Engineer: What is the target?

Analyst: A DUF481 domain-containing protein from Bacteroidota, possibly just one domain of it. The structures and outcomes here all come from computation, with nothing measured.

Engineer: The target sequence is: MQGMEAKDLRFLKDKRLLICLFLYSLTFLAKAQLNESDTASFQLRTGVTGALQKGNVDLLIVSGRLDVVSNTNKALVFKSQNNSLYQEFSGFKVDNDINSRNYLYFKPFRKYYPFAMVFIQTNFRREIKNRFFGGAGYTWQVIQHSKNNLKLSGSLIYENTSFRDDQFNEGFYNGRSSIPIWRGTVYLAGWHRLFKQKVRLYYTAYWQPGIEDVPNNRASLEMGIDLPVWKGLAAALQYTYTYEQVVTSKVRQVDRILTFGLSYQIKKN

The starting nanobody, numbered sequentially along its chain, is: QVQLVESGGALVQPGGSLRLSCAASGFSISNKYVRWYRQAPGKEREWVAGMKRIRRKTSYEDSVKGRFTISRDDARNTVYLQMNSLKPEDTAVYYCNVSDWISYWGQGTQVTVSS

Backbone model:
């Protein structure tokens, strides 16, 4: 910034503000998930990440996240988690994954607490036009520690998924563009600081068996490992595994995404 | 030792019949969903037939309906696929699948229909 004139400083101040807002957003993305068991009346987390490759392969990846927790009366707590992933390969859309998870918790400061939830999704890669489910369950705060957190939830949900095709890898579903189903859900989420705080592990896993005579199960694992290097900067490895037992005939059951890079976070008391 | 073993695959002329068997060992097929898949050379694996575990309702891929019959014998711990009026396009490796919480696959048995 040294040696720049006043007009350039105003322009740079605007760009510096945008860069600081972007870096601040990255800091939010690097923090642990918003916690419905926190006593704060309002929590917000937002972030945008992406990658661009130009040359022999043109690839665009953009991901956005917006999470909110609102605790207006200390008995009912609302949490909304929203994210979107968009990918293009050489100018052609290859993925658009949008989802929104919305929870209403009753007194989530207890060791065990009930919740209701709704989920909305689209997924271009899996030929999902829209997916909606809602239900209710309970959460168990297995570990409630400042450096370790683990929650285990169980729920019963009713789901309806509309697909862009009516041919499936399971012939009992052929000719249907929409599949309604009851599911149980086992959901595990947590973060841990391990090996004298040299490793930070974040994860979310669920298993959603269908309550049907024909097997129709779903599983997901999202996990990140941060290796702190200095002053909140960490080397990051992120892995996503998703499995759907029943898919349209052209879709694979398993997706795996492994990414690596850097993360930055600042903790303030 | 948990496994499924398919047998009964053979070379047969068009219009002929075969009966495939899938013997399970190390676990019971009782109260489990049973399926047959097939994979022709250079093609993706396709669902052929299935039988629900509770109501035993069967369903078939359109091109085999009326010609193929899935059945099971829980006492012998075996799944069957009776294939009648075989056509050259039925040539494939046939795979047995048995599942509930865990999915078990066999190694496959070759069926060749050649004129």
């Amino acid at each position: 910034m040294q040696g720049m004139e006043a007009k350039d400083l105003r322009f740079l101040k605007d760009k510096r503000l945008l860069i600081c807002l972007f870096l601040y957003s990255l800091t939010f993305l690097a923090k642990a998930q918003l916690n419905e068991s926190d006593t704060a009346s309002f929590q917000l987390r937002t972030g945008v990440t992406g990658a661009l490759q130009k040359g022999n392969v043109d690839l665009l990846i953009v991901s956005g996240r917006l999470d909110v927790v609102s605790n207006t009366n200390k008995a009912l707590v609302f949490k909304s988690q929203n994210n979107s992933l968009y990918q293009e390969f050489s100018g052609f859309k290859v993925d658009n994954d949008i989802n929104s998870r919305n929870y209403l918790y009753f007194k989530p400061f207890r060791k065990y607490y009930p919740f209701a939830m709704v989920f909305i999704q689209t997924n271009f890669r899996r030929e999902i036009k829209n997916r909606f489910f809602g239900g209710a369950g309970y959460t168990w705060q297995v570990i409630q520690h400042s450096k370790n957190n683990l929650k285990l939830s169980g729920s019963l949900i009713y789901e309806n998924t509309s697909f862009r095709d009516d041919q499936f890898n399971e012939g009992f579903y052929n000719g249907r563009s929409s599949i309604p189903i009851w599911r149980g859900t086992v959901y595990l989420a947590g973060w841990h600081r391990l090996f004298k705080q040299k490793v930070r592990l974040y994860y979310t896993a669920y298993w959603q068996p269908g309550i049907e005579d024909v097997p129709n199960n779903r599983a997901s694992l999202e996990m990140g490992i941060d290796l702190p290097v200095w002053k909140g900067l960490a080397a990051a490895l992120q892995y996503t595994y998703t499995y759907e037992q029943v898919v349209t005939s052209k879709v694979r059951q398993v997706d795996r995404i492994l990414t690596f890079g850097l993360s930055y976070q600042i903790k303030k008391n | 030792q948990v496994q499924l073993v398919e047998s009964g695959g053979a070379l047969v002329q068009p219009g002929g019949s075969l009966r495939l068997s899938c013997a399970a060992s190390g676990f019971s097929i009782s109260n489990k969903y049973v399926r047959w898949y097939r994979q022709a050379p250079g093609k993706e694996r396709e669902w052929v037939a299935g039988m629900k575990r509770i109501r035993r309702k069967t369903s078939y891929e359109d091109s085999v309906k009326g010609r193929f019959t899935i059945s099971r014998d829980d006492a012998r711990n075996t799944v069957y696929l009776q294939m009648n009026s075989l056509k050259p396009e039925d040539t494939a490796v046939y795979y047995c699948n048995v599942s509930d919480w865990i999915s078990y696959w066999g190694q496959g048995t070759q069926v060749t229909v050649s004129s």

Where does it sit?

Analyst: Mostly on the target's Glu170, the helical Gly171 and Phe172, and a loop carrying Asp213, Val214 and Pro215. The binder's Trp101 also rests against Trp207 in a target strand. This design is our first baseline, and each swap is made on the best design so far.

Engineer: Which way does predicted affinity move with Ser99→Lys in the binder's CDR3?

Analyst: Downward. Serine only grazes the target's Pro215, and with lysine the complex cannot be placed reliably. A long, charged side chain may not fit there.

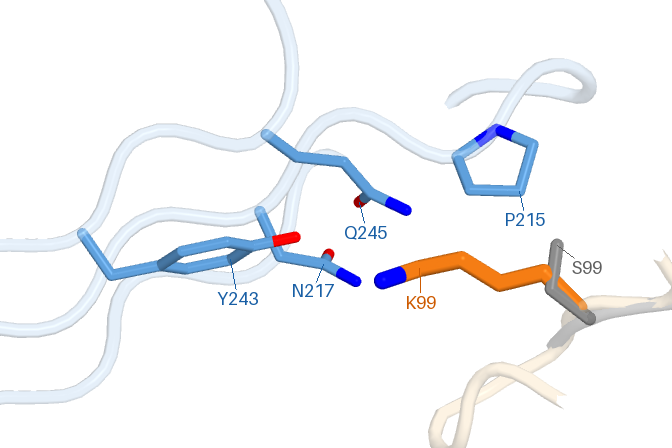
Ser99→Lys, overlaid on the earlier pose near Pro215 and Gln245, with the old side chain gray, the new one orange and target residues blue. In every panel, a dashed line is a polar contact in that particular model; only those that persist from model to model count as bonds in the text.

Engineer: Is Ser59→Thr, in CDR2, an improvement or a regression?

Analyst: A predicted regression. Serine lies against the target's Phe172, while the threonine variant has no dependable pose. Branching so near the backbone may be awkward beside that ring.

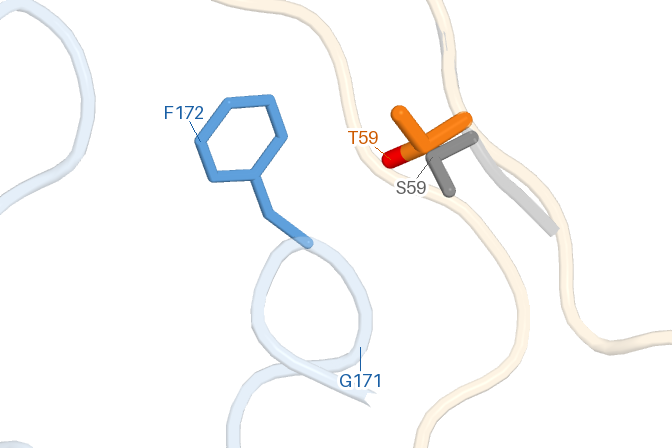
Ser59→Thr beside the target's Gly171 and Phe172.

Engineer: How does Tyr33→Lys, in CDR1, fare against the baseline?

Analyst: Worse, by prediction. Tyrosine hydrogen-bonds to the target's Glu170 and packs against it, Phe172, Val214 and Pro215. With lysine the binding mode is uncertain. Its charge could suit the glutamate, but it presumably cannot replace a broad ring bridging both parts of the site.

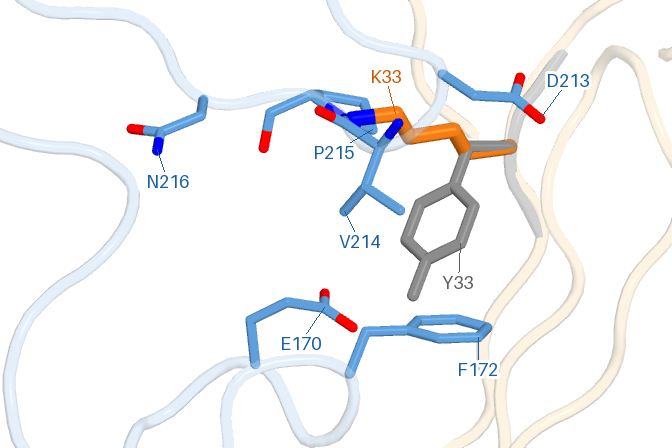
Tyr33→Lys, overlaid on the earlier pose among the target's Glu170, Phe172, Val214 and Pro215.

Engineer: Is Arg35→Leu, also in CDR1, worth pursuing?

Analyst: No, it is expected to bind worse. Arginine forms a salt bridge with the target's Glu170, and the leucine variant finds no clear placement. Leucine cannot offer that carboxylate a countercharge, which likely explains the loss.

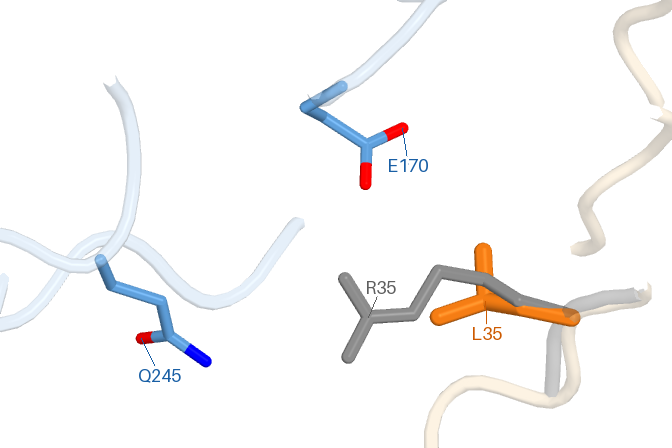
Arg35→Leu, overlaid on the earlier pose near the target's Glu170 and Gln245.

Engineer: Where does Lys52→Gln, in CDR2, take the affinity?

Analyst: Down, in the model. Lysine lies along the target's Phe172, Asp213 and Val214, whereas glutamine leaves the pose in doubt. The swap changes both charge and shape, and the contacts alone don't reveal the cause.

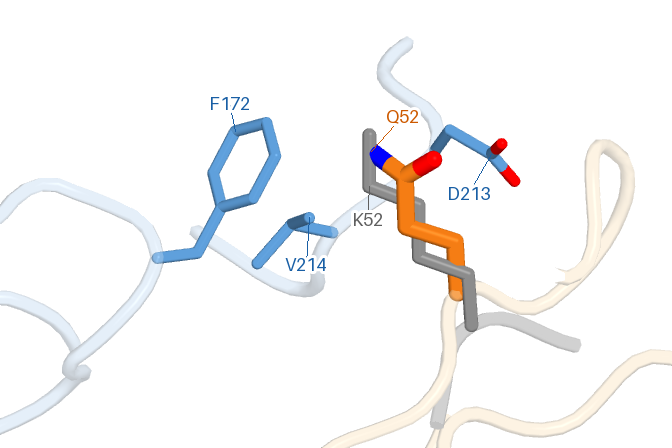
Lys52→Gln next to the target's Phe172, Asp213 and Val214.

Engineer: Is Arg55→Thr, further along CDR2, a step forward or back?

Analyst: A predicted step forward. Arginine only brushes the target's Asp213, while threonine hydrogen-bonds to it through both side chain and backbone. A short hydroxyl donor seems to serve this aspartate better than a long, mobile positive charge. Thr55 joins the baseline.

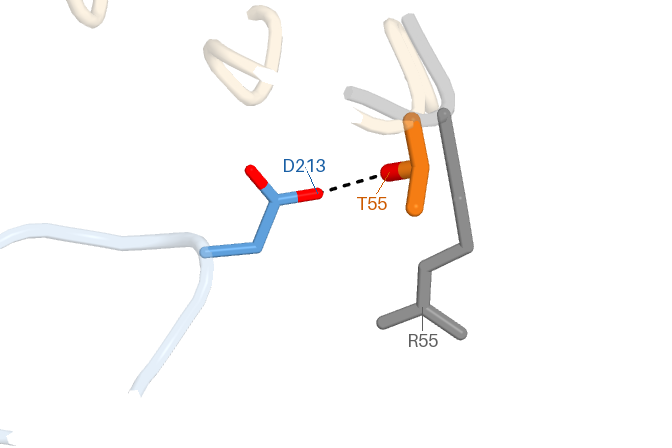
Arg55→Thr beside the target's Asp213.

Engineer: How does Asp100→Gly, in CDR3, compare?

Analyst: About equally, as computed. Aspartate skims the target's Pro215, Asn217 and Gln245, and glycine makes no consistent contact. Those light touches apparently add little. The baseline keeps Asp100.

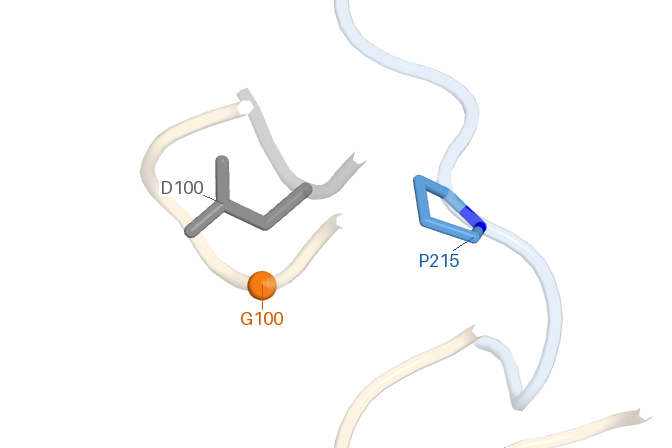
Asp100→Gly near the target's Pro215.

Engineer: Is Gly50→Thr, in CDR2, one to keep?

Analyst: No, its predicted binding is far worse. Glycine sits just within reach of the target's Phe172, and threonine yields no trustworthy pose. A branched side chain probably intrudes on space that the ring or neighbouring binder residues need.

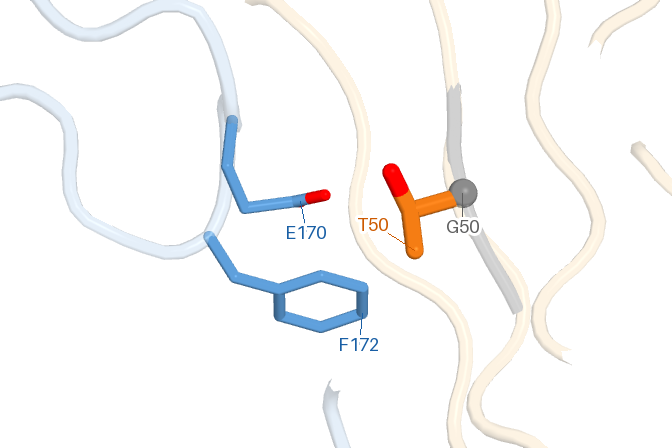
Gly50→Thr, overlaid on the earlier pose near the target's Glu170 and Phe172.

Engineer: Which direction does affinity go with Ser99→Asn?

Analyst: The prediction goes down. In this baseline, serine lightly touches the target's Pro215 and Gln245, and asparagine leaves the docking unresolved. Both a charged and a neutral larger residue lose here, which suggests limited room.

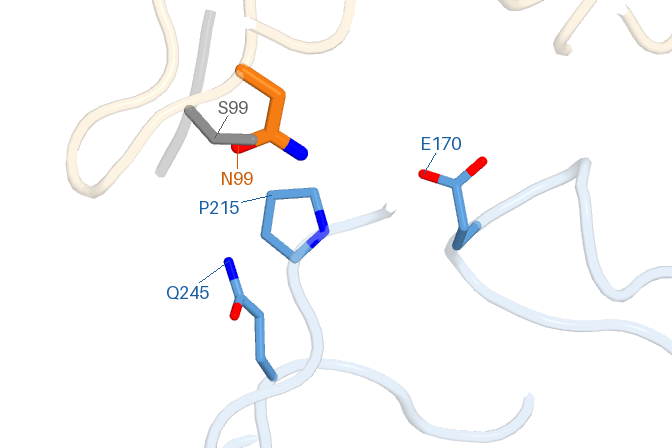
Ser99→Asn near the target's Glu170, Pro215 and Gln245.

Engineer: Is Lys52→Arg an improvement or a regression?

Analyst: A large regression in predicted binding. Lysine's packing against the target's Phe172, Asp213 and Val214 gives way to an unreliable pose. Arginine keeps the charge, so charge alone is not enough, and its wider tip may crowd the site.

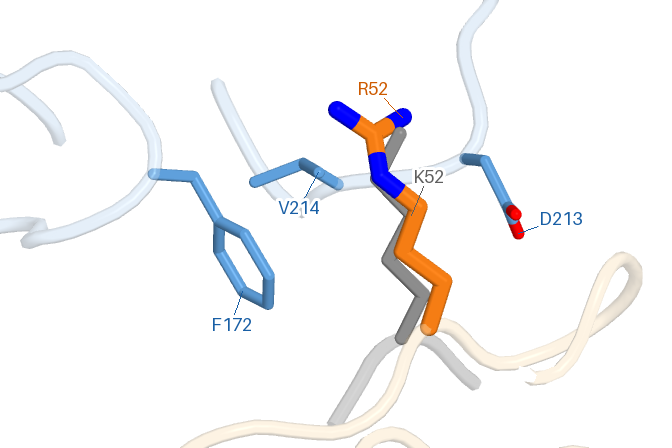
Lys52→Arg next to the target's Phe172, Asp213 and Val214.

Engineer: How does Tyr33→Phe do?

Analyst: It is modelled to bind worse. Phenylalanine still packs against the target's Val214 and Pro215 and adds Asp213, but it loses the hydrogen bond to Glu170 and the packing with Glu170 and Phe172. The hydroxyl seems to hold the ring across both parts of the site.

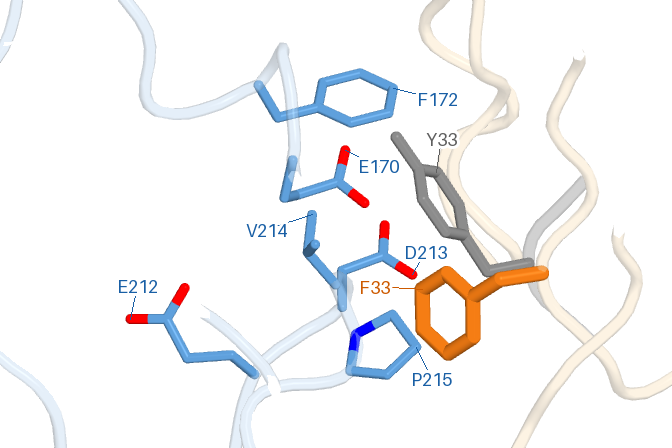
Tyr33→Phe among the target's Glu170, Phe172, Asp213, Val214 and Pro215.

Engineer: Is Ser59→Met worth taking further?

Analyst: Not for binding, which is predicted to stay about the same. Methionine packs against the target's Phe172, as serine does. A longer, unbranched chain appears to fit, but the added hydrophobicity brings no clear gain, so serine stays.

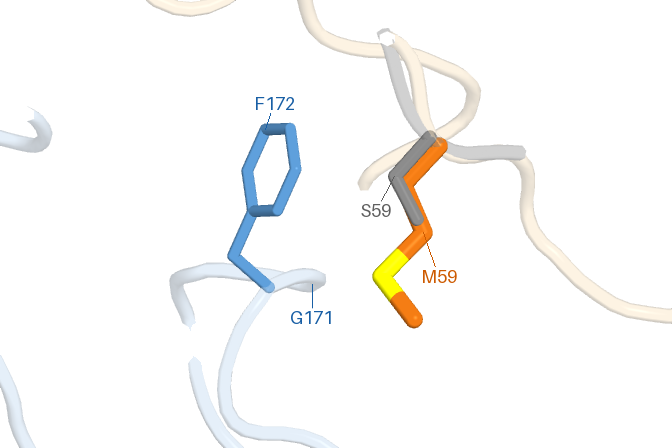
Ser59→Met beside the target's Gly171 and Phe172.

Engineer: Which way does Ser59→Gln move the affinity?

Analyst: Upward, by prediction. Glutamine keeps the packing against the target's Phe172, and elsewhere the binder's Arg53 gains a backbone-to-backbone hydrogen bond with the target's Asp213. The benefit may come from a small shift in how CDR2 sits, since the local contact doesn't explain glutamine's edge over methionine. Gln59 is carried forward alongside Thr55.

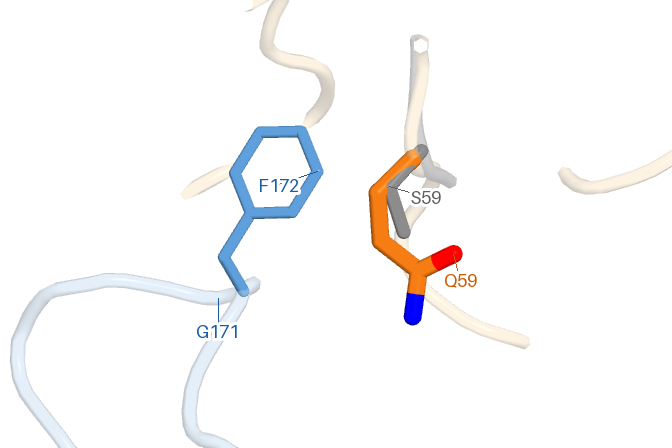
Ser59→Gln beside the target's Gly171 and Phe172.

Engineer: Is Lys52→Gly a gain or a loss against that baseline?

Analyst: A predicted gain. Lysine packs against the target's Phe172, Asp213 and Val214, while glycine only grazes the first two. But the binder's Arg53 now hydrogen-bonds to the backbone of the target's Gly210 and packs against Pro215, and the binder's Ile54 meets the target's Glu212. In exchange, framework Tyr37 loses a hydrogen bond to the backbone of the target's Asn169, and framework Trp47 stops packing against Glu170.

Removing the side chain may give CDR2 the room or flexibility to settle against the target loop. Glutamine and arginine, both tried on earlier baselines, would offer neither. Gly52 is kept.

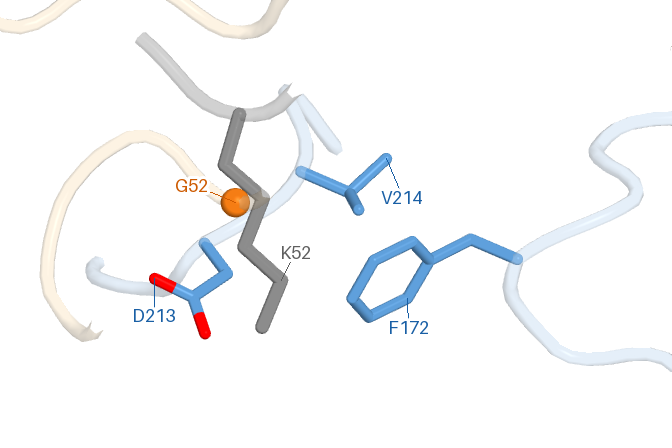
Lys52→Gly next to the target's Phe172, Asp213 and Val214.

Engineer: Which design comes out best overall?

Analyst: The one combining Arg55→Thr, Ser59→Gln and Lys52→Gly. Its predicted binding is far better than the starting design's, though the modelled interface is only moderately certain.

Its sequence is: QVQLVESGGALVQPGGSLRLSCAASGFSISNKYVRWYRQAPGKEREWVAGMGRITRKTQYEDSVKGRFTISRDDARNTVYLQMNSLKPEDTAVYYCNVSDWISYWGQGTQVTVSS

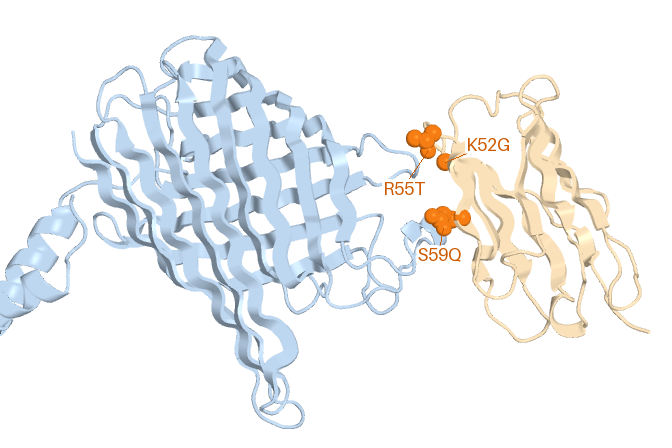
The final complex, with the target pale blue, the binder pale orange and the side chains that differ from the start as orange spheres.

Engineer: So what does this target want from a binder?

Analyst: The predictions favor polar partners for two acidic residues, with packing around them. The target's Glu170 takes a salt bridge from the binder's Arg35 and hydrogen bonds from Tyr33 and Trp47. The target's Asp213 takes hydrogen bonds from the backbone of binder residues 53 to 55 and from Thr55's hydroxyl. The binder's Tyr33, Trp47 and Gln59 surround the target's Phe172, and its Trp101 rests on Trp207, though Trp47 and Trp101 are untested by any swap.

On the binder, that means keeping the positive charge at 35, both ring and hydroxyl at 33, a short hydrogen-bond donor at 55 and an unbranched polar chain at 59. Glycine is favored at 50 and 52, and serine at 99, while the side chain at 100 seems dispensable. The predictions argue against threonine at 50 or 59, arginine or glutamine at 52, and extra bulk at 99. Positive charge alone is no guide on this acidic site: removing it at 52 and 55 accompanies better predicted binding and more hydrogen bonds to the target loop.